Reviewing a minibinder against UPF0260 protein COB77_00725

A tryptophan on a short helix is the most distinctive residue of this site on UPF0260 protein COB77_00725, from Gammaproteobacteria. The binder is a helical miniprotein of 73 residues. All structures and binding outcomes described here are computed, and none has been measured.

Target sequence: MSEDKFWESKTLQQMSHHEWESLCDGCGLCCLVKIEDEDTGEIFNTTVSCRQLDTQSCRCRDYKNRLADVPMCIQITLDNLPQLNWLPDSCAYKLLYEGEPLPSWHPLLTGNNHTVHDAGVSAKWFAQSEEYIHPEQLVEFIVFPEK

Starting binder: SRARRTRRFRRMMRVVLPPLADHGRQGRDNALQVFDNVVDVLAALYRPSEEDEELVRELRAEFRAELLELMAQ

Predicted complex (target, then binder):
């Protein structure tokens, strides 16, 4: 199995499906429910997660079927990546698209998939599943209430 | 407003403490460093002004002490 540093030697277009999927650090931040401010059009993250996110592991419970099961779920592709402005600044897909290096804590660099959580870049520490939250209460979970 | 941002930041700090305390009580020796990292991430999400940075330092110290107490239970 090639374990060379493909994220340094290949363009995003050259990556295999397996290599592309391994770029995900497992932070779970992209699985947070978003709210659009109806006055400004701004998108805000909440601390509430998709029902399929296991908040202890920060892994999707049914990754294979996520797009069919979750209407708001999206597969990150090279074609749509520039339009996903709500991705966290730490996201490997965003960083590599912009020509930036992976963070030092990224599992590809550390060999350890817990290092994203230890770096504090993780929904694990605060996410509450939408299964337990009434939709009318979502605004109370916004991280950035203004701007 | 600044008052609203402060209330939300305090709310988030209280949300993160229980899982971090559980992390530390399970014998994980890096809980304080993980706490500091989580606070850094939360502060970056707020994009603090200079005045907000002083508030973040005060709240970090306050909740760090609380985390130590929770881990000792």
């Amino acid at each position: 199995m090639s374990e060379d540093k493909f994220w340094e030697s290949k363009t995003l277009q050259q990556m295999s499906h397996h290599e592309w999927e391994s770029l995900c650090d497992g932070c779970g931040l992209c699985c947070l429910v978003k709210i659009e401010d109806e006055d400004t059009g701004e998108i805000f993250n909440t601390t509430v997660s998709c029902r399929q996110l296991d908040t202890q592991s920060c892994r999707c419970r049914d990754y294979k079927n996520r797009l069919a099961d979750v209407p708001m779920c999206i597969q990150i592709t090279l074609d749509n990546l520039p339009q996903l402005n709500w991705l966290p600044d730490s996201c490997a897909y965003k960083l590599l698209y912009e020509g930036e290096p992976l963070p030092s804590w990224h599992p590809l660099l550390t060999g350890n998939n817990h290092t994203v959580h230890d770096a504090g870049v993780s929904a694990k520490w605060f996410a509450q599943s939408e299964e337990y939250i009434h939709p009318e209460q979502l605004v109370e979970f916004i991280v950035f209430p203004e701007k | 407003s600044r008052a609203r941002r402060t209330r939300r930041f305090r709310r988030m700090m209280r949300v993160v403490l229980p899982p971090l305390a559980d992390h530390g009580r399970q014998g994980r020796d890096n809980a304080l460093q993980v706490f500091d990292n989580v606070v850094d991430v939360l502060a970056a999400l707020y994009r603090p002004s200079e005045e907000d940075e002083e508030l973040v330092r005060e709240l970090r110290a306050e909740f760090r002490a609380e985390l130590l107490e929770l881990m000792a239970q």

At the start, the binder's first helix lies across target W125 and F126, with its arginines hydrogen bonding to the backbone of target V139, E140 and I142. The second helix runs along target D118 to V121 and reaches F144. Each step makes one swap in the working design and is compared with it.

The first swap is N37Y, in the second helix, where the asparagine hydrogen bonds to the backbone of target D118 and touches A119. Predicted affinity falls, and the swap is dropped. The tyrosine cannot be placed reliably, so its contacts are unknown, though giving up a short hydrogen-bonding side chain is a plausible cost.

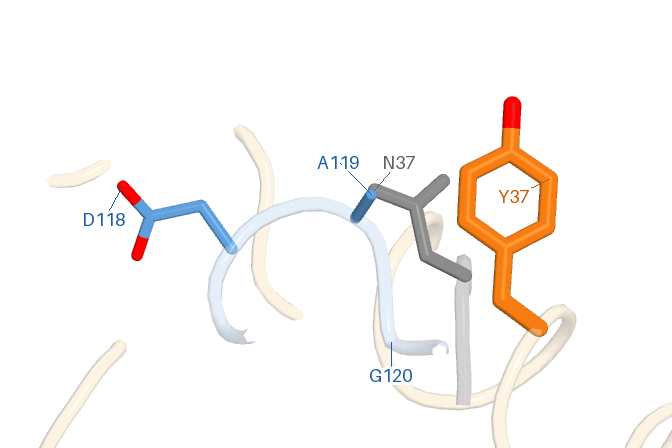
N37Y beside target D118, A119 and G120, with the old side chain gray, the new one orange and the target's residues blue. In every panel, a dashed line is a polar contact in that particular model; the description keeps to bonds found in a majority of the models.

V34H changes a valine on the same helix that rests against target D118 and W125. The design ranks far lower and is set aside. Its modelled binding arrangement is uncertain; one possibility is that a polar ring fits poorly in a space suited to a small hydrophobic group.

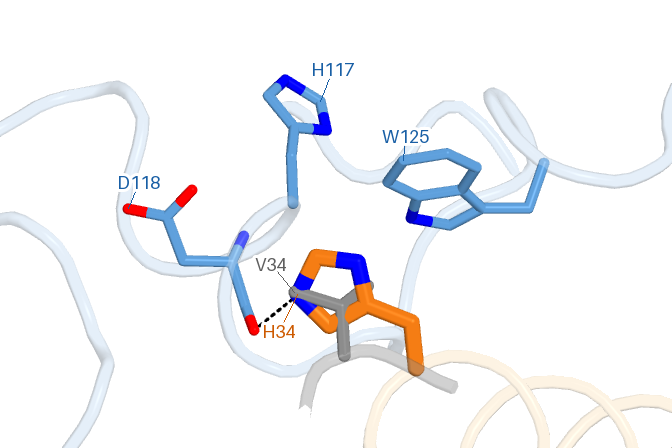
V34H with target H117, D118 and W125.

In the first helix, L20F replaces a leucine that contacts target W125. This is predicted to weaken binding, so leucine stays. Phenylalanine still meets W125, and binder F9 gains target V143, but binder M12 loses target F126. The rigid ring may shift how the helix sits.

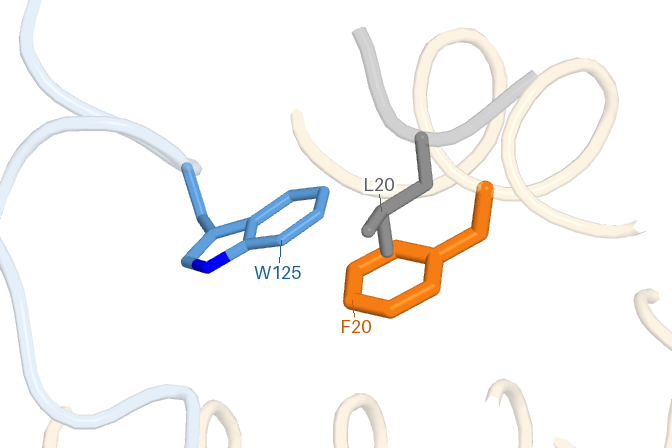
L20F next to target W125.

N37L returns to the asparagine bonded to the backbone of target D118. The swap is predicted to be deleterious and is not kept. Leucine touches target A119 but cannot make the hydrogen bond, and new contacts from binder F9 and Y46 do not compensate. Together with the tyrosine result, this suggests that the position needs a compact polar group.

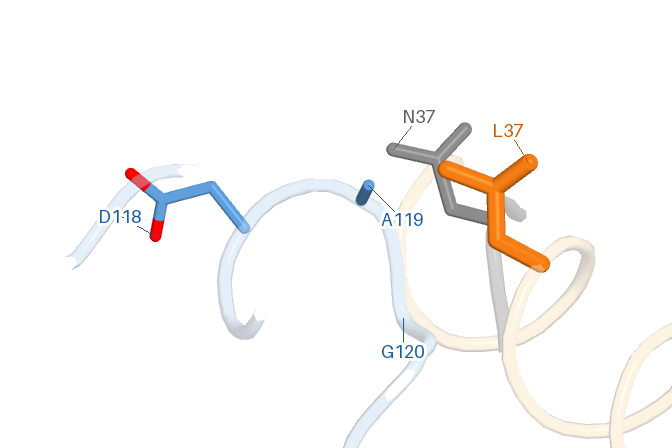
N37L with target D118, A119 and G120.

P19S exchanges a proline in the first helix that lies against target W125. The change is predicted to be neutral, and proline remains. Serine keeps the W125 contact, while binder V41 and L45 pick up target F126. The proline ring itself appears dispensable.

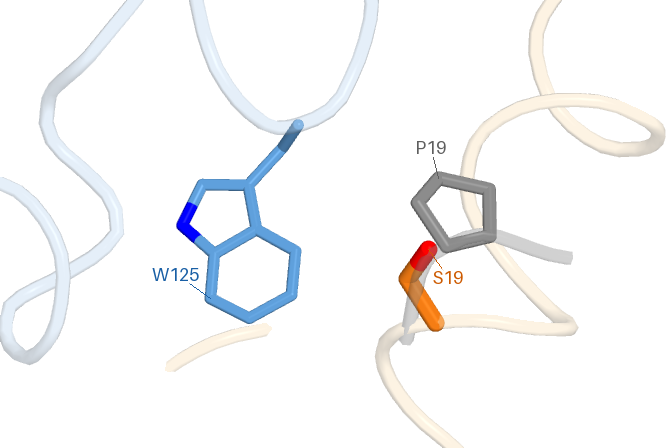
P19S beside target W125.

G24F puts a large side chain on a first-helix glycine that has no consistent contact with the target. Predicted affinity rises, and G24F enters the working design. The phenylalanine stays clear of the target too, and binder M12 loses target F126, so contacts do not explain the gain. Replacing a flexible glycine might steady the helix.

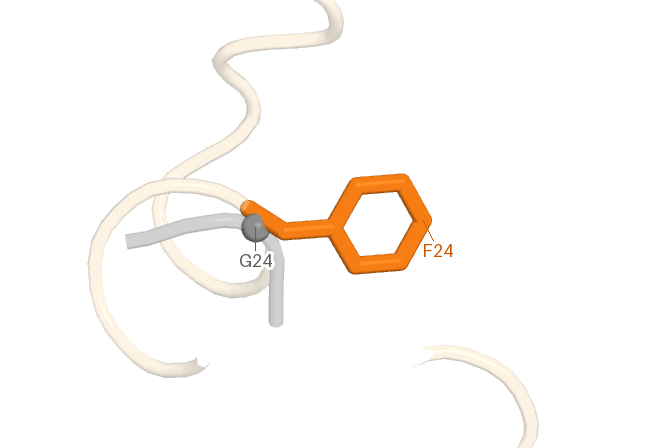
G24F, with no target residue near enough to be drawn.

E51D shortens an acidic residue in the third helix, away from the interface. The design ranks about level, and glutamate is retained. Aspartate carries the same charge and is equally out of contact, so the target probably sees little difference.

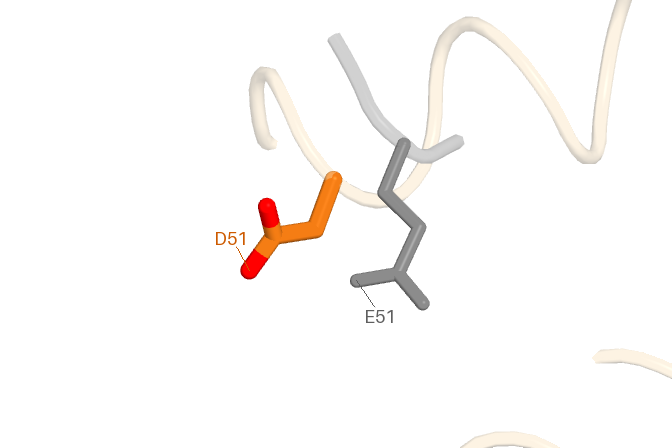
E51D, with no target residue within drawing range.

Y46N alters the loop after the second helix, where the tyrosine now lies against target V143 and F144. It is predicted to strengthen binding and joins G24F in the working design. Asparagine contacts target F44, N45 and P145 and hydrogen bonds to the backbone of N45 and F144. Its small amide seems to bridge two segments of the target that are distant in sequence. Elsewhere, binder M12 regains target F126 and binder H23 bonds to target D118, while binder R28 loses its salt bridge to D118 and binder V34 leaves D118 and W125.

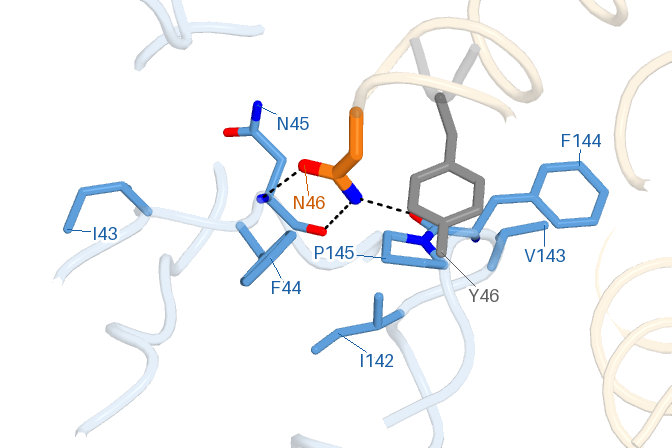
Y46N among target I43, F44, N45 and I142 to P145.

V34Y enlarges the second-helix valine, which at this point touches target A119. Predicted affinity falls sharply, and the swap is discarded. Tyrosine reaches target W125, but the bond from binder H23 to target D118 disappears. As with histidine, a ring may be too bulky this close to the target.

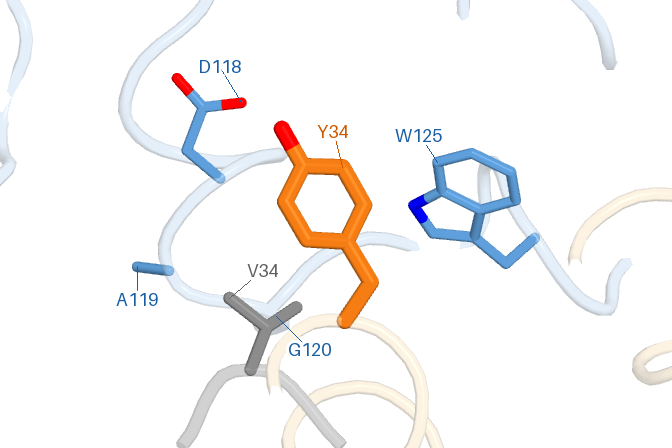
V34Y with target D118, A119, G120 and W125.

D52E lengthens a third-helix aspartate that touches target F144. The swap is predicted to be tolerated, without a gain, and is not adopted. Glutamate keeps the F144 contact, so a slightly longer acid seems to fit. At target D118, bonds from binder R28 and N30 replace the one from H23.

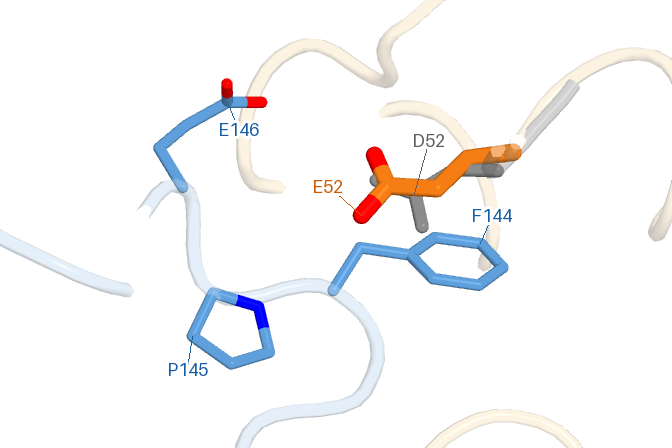
D52E near target F144, P145 and E146.

L55Y changes another third-helix residue in contact with target F144. Predicted affinity holds about steady, and leucine stays. Tyrosine has no lasting target contact, and binder R5 also loses F144, while binder R8 and F9 gain target E146 and V143. The leucine's contact probably contributes little, or is easily offset.

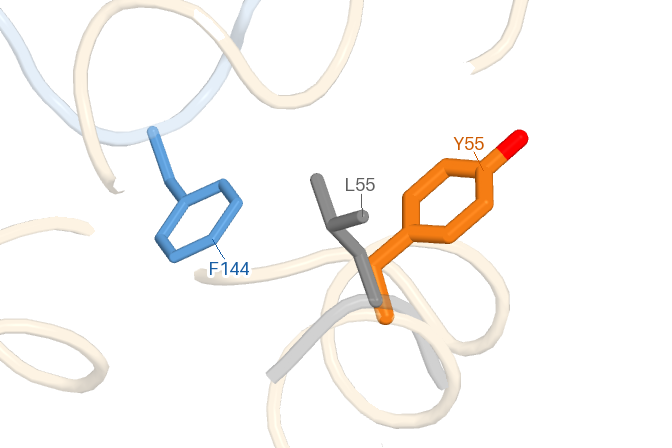
L55Y beside target F144.

L42R introduces a charge in the second helix, where leucine sits against target F126. This is predicted to be severely damaging, and the working design is unchanged. Arginine still meets F126, and binder F9 and M12 gain target V143. The likely cost is burying a long, charged side chain among hydrophobic residues with no salt bridge to satisfy it.

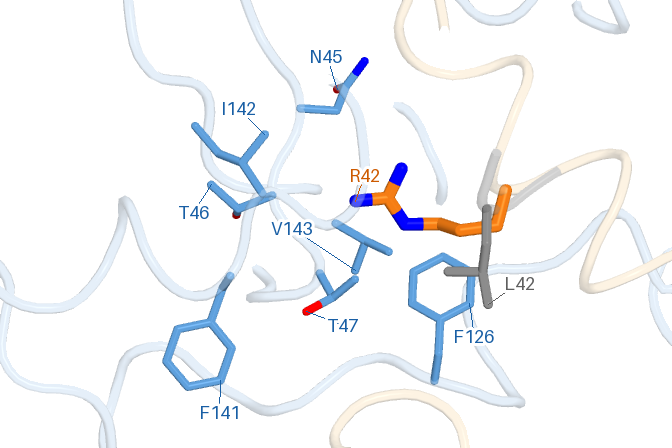
L42R among target N45 to T47, F126 and F141 to V143.

V34W puts tryptophan in place of the valine next to target A119. The design ranks much lower, so valine remains. Tryptophan touches target A119 and W125, but binder P19 and H23 both lose W125, and H23 loses target D118. The ring appears to crowd the first helix away from W125. Every ring tried at this position is strongly disfavored, which points to limited room.

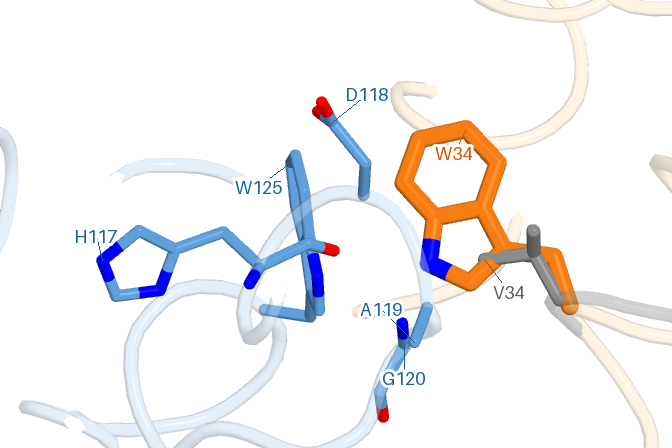
V34W with target H117 to G120 and W125.

L42Q gives an uncharged polar side chain to the position facing target F126. It is predicted to weaken binding and is left out. Glutamine keeps the F126 contact, and a backbone hydrogen bond forms between binder V38 and target G120. Pressing an amide against the ring may carry a milder version of the cost that arginine pays.

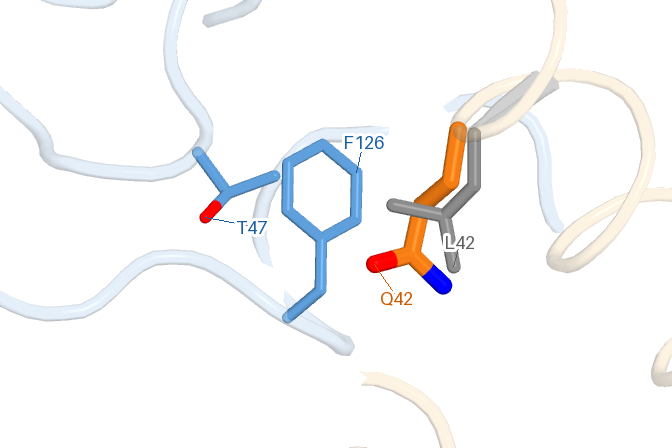
L42Q beside target T47 and F126.

L42N replaces the same F126-contacting leucine with a shorter amide. The predicted effect is neutral, and leucine is kept. Asparagine only grazes target T47 and F126; the V38 backbone bond appears again, and binder M12 loses target T47. Hydrophobic contact from this position is therefore unlikely to be essential. The series suggests that polar groups cost most when they are long enough to be buried against the target.

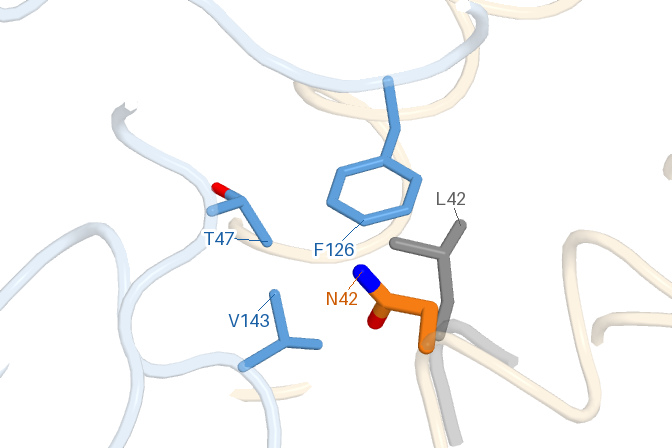
L42N with target T47, F126 and V143.

P19L revisits the first-helix proline against target W125. The swap is predicted to be beneficial and is carried forward with G24F/Y46N. Leucine keeps the W125 contact, binder F9 gains target V143, and binder R28 and N30 take over from H23 at target D118. Since serine brings no gain, removing proline is probably not enough; leucine's hydrophobic surface against the tryptophan and its strong preference for helices may both help.

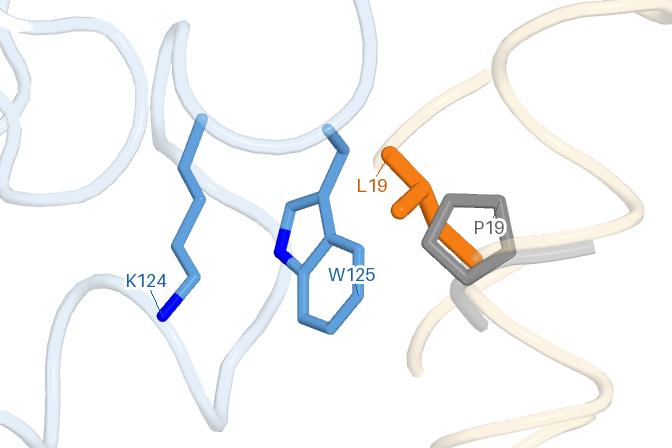
P19L next to target K124 and W125.

N46L replaces the loop asparagine that touches target F44, N45 and P145 and bonds to the backbone of N45 and F144. Predicted affinity falls, and asparagine stays. Leucine settles against target T47, V143 and F144 with neither bond, and binder R8 loses its bond to the backbone of target E140. Both leucine and tyrosine rank below asparagine here, which supports the idea that backbone hydrogen bonding matters more than hydrophobic bulk.

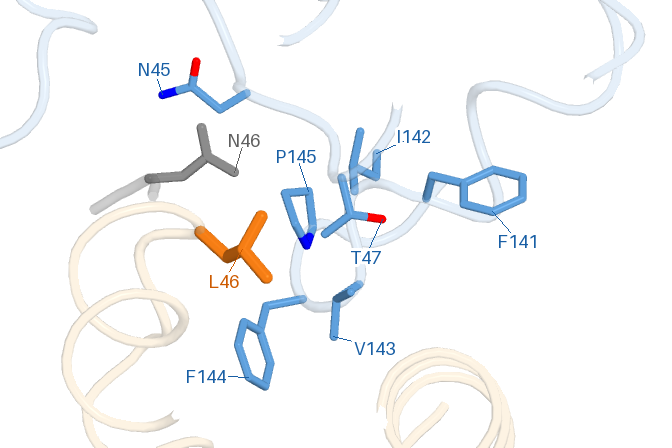
N46L among target N45, T47 and F141 to P145.

L55K places a charge on the third-helix leucine that contacts target F144. The design ranks about the same, and the swap is not taken up. Lysine still touches F144, presumably through its carbon chain, while contacts with target E146 pass from binder S1 and R4 to R7 and R8. As the tyrosine result also suggests, this position is permissive.

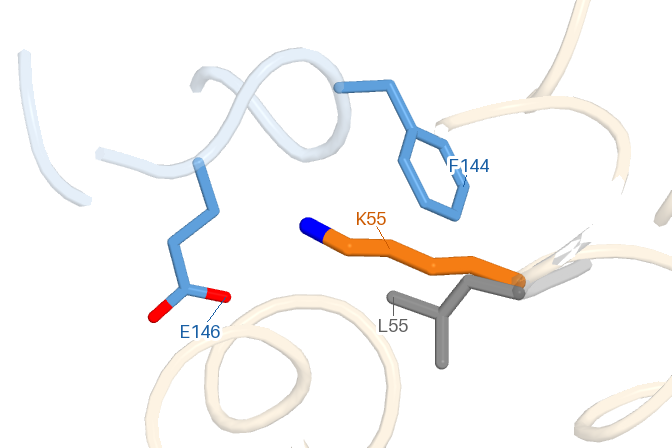
L55K near target F144 and E146.

D52Y puts an aromatic ring in place of the aspartate beside target F144. It is predicted to be deleterious, so aspartate remains. Tyrosine touches target F144, P145 and E146 and hydrogen bonds to the backbone of P145, but binder S1 and R4 lose E146, including the R4 salt bridge. Those losses also accompany the neutral L55K, so they cannot be the whole explanation. Given that glutamate is tolerated, the lost charge or the added bulk may be responsible.

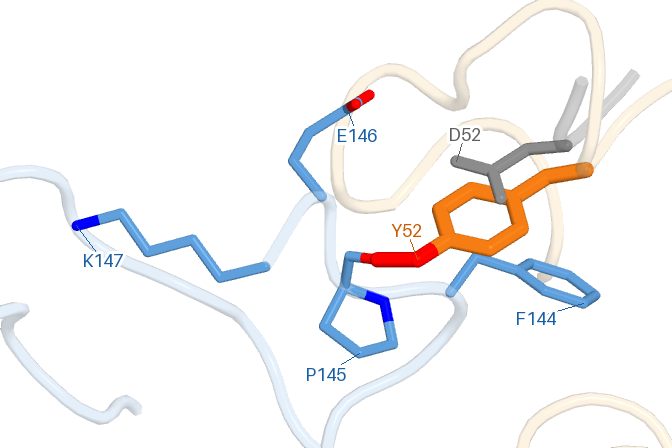
D52Y with target F144, P145, E146 and K147.

The best design overall carries P19L/G24F/Y46N. It ranks far higher than the starting binder, and its interface is modelled with confidence.

Final binder: SRARRTRRFRRMMRVVLPLLADHFRQGRDNALQVFDNVVDVLAALNRPSEEDEELVRELRAEFRAELLELMAQ

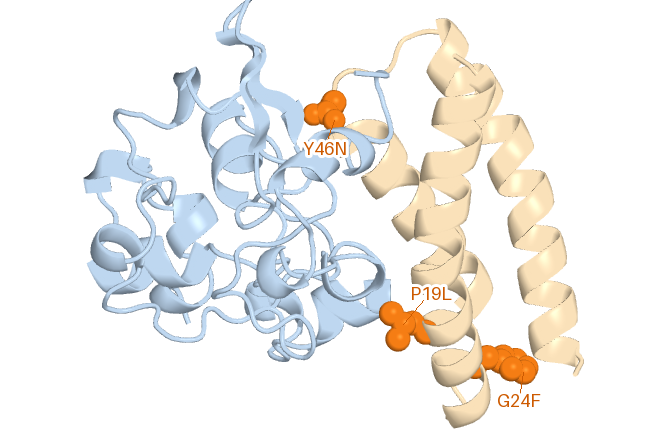
The whole final complex, with the target pale blue, the binder pale orange and the side chains that differ from the start as orange spheres.

The predictions favor a binder that covers target W125 and F126 with mostly aliphatic side chains. Binder L19, L20, V34 and V38 surround W125 along with H23, while M12, V15, V16, V41 and L42 meet F126. Leucine is the preferred residue among those tried at 19 and 20, and valine at 34. Away from the target, phenylalanine is favored over glycine at 24.

Around that core, the predictions favor small polar side chains facing the target's backbone: asparagine at binder 37, beside target D118 to G120, and at binder 46, between target N45 and F144. In the final model, binder R4, R7, R8 and R28 also form salt bridges with target E146, E140 and D118, although no swap tests them. Near target F144, either acid suits binder 52, and 55 accepts varied side chains. The choices to avoid, on these predictions, are rings at binder 34, phenylalanine at 20, long polar or charged residues at 42, tyrosine at 52, and leucine or tyrosine in place of either asparagine.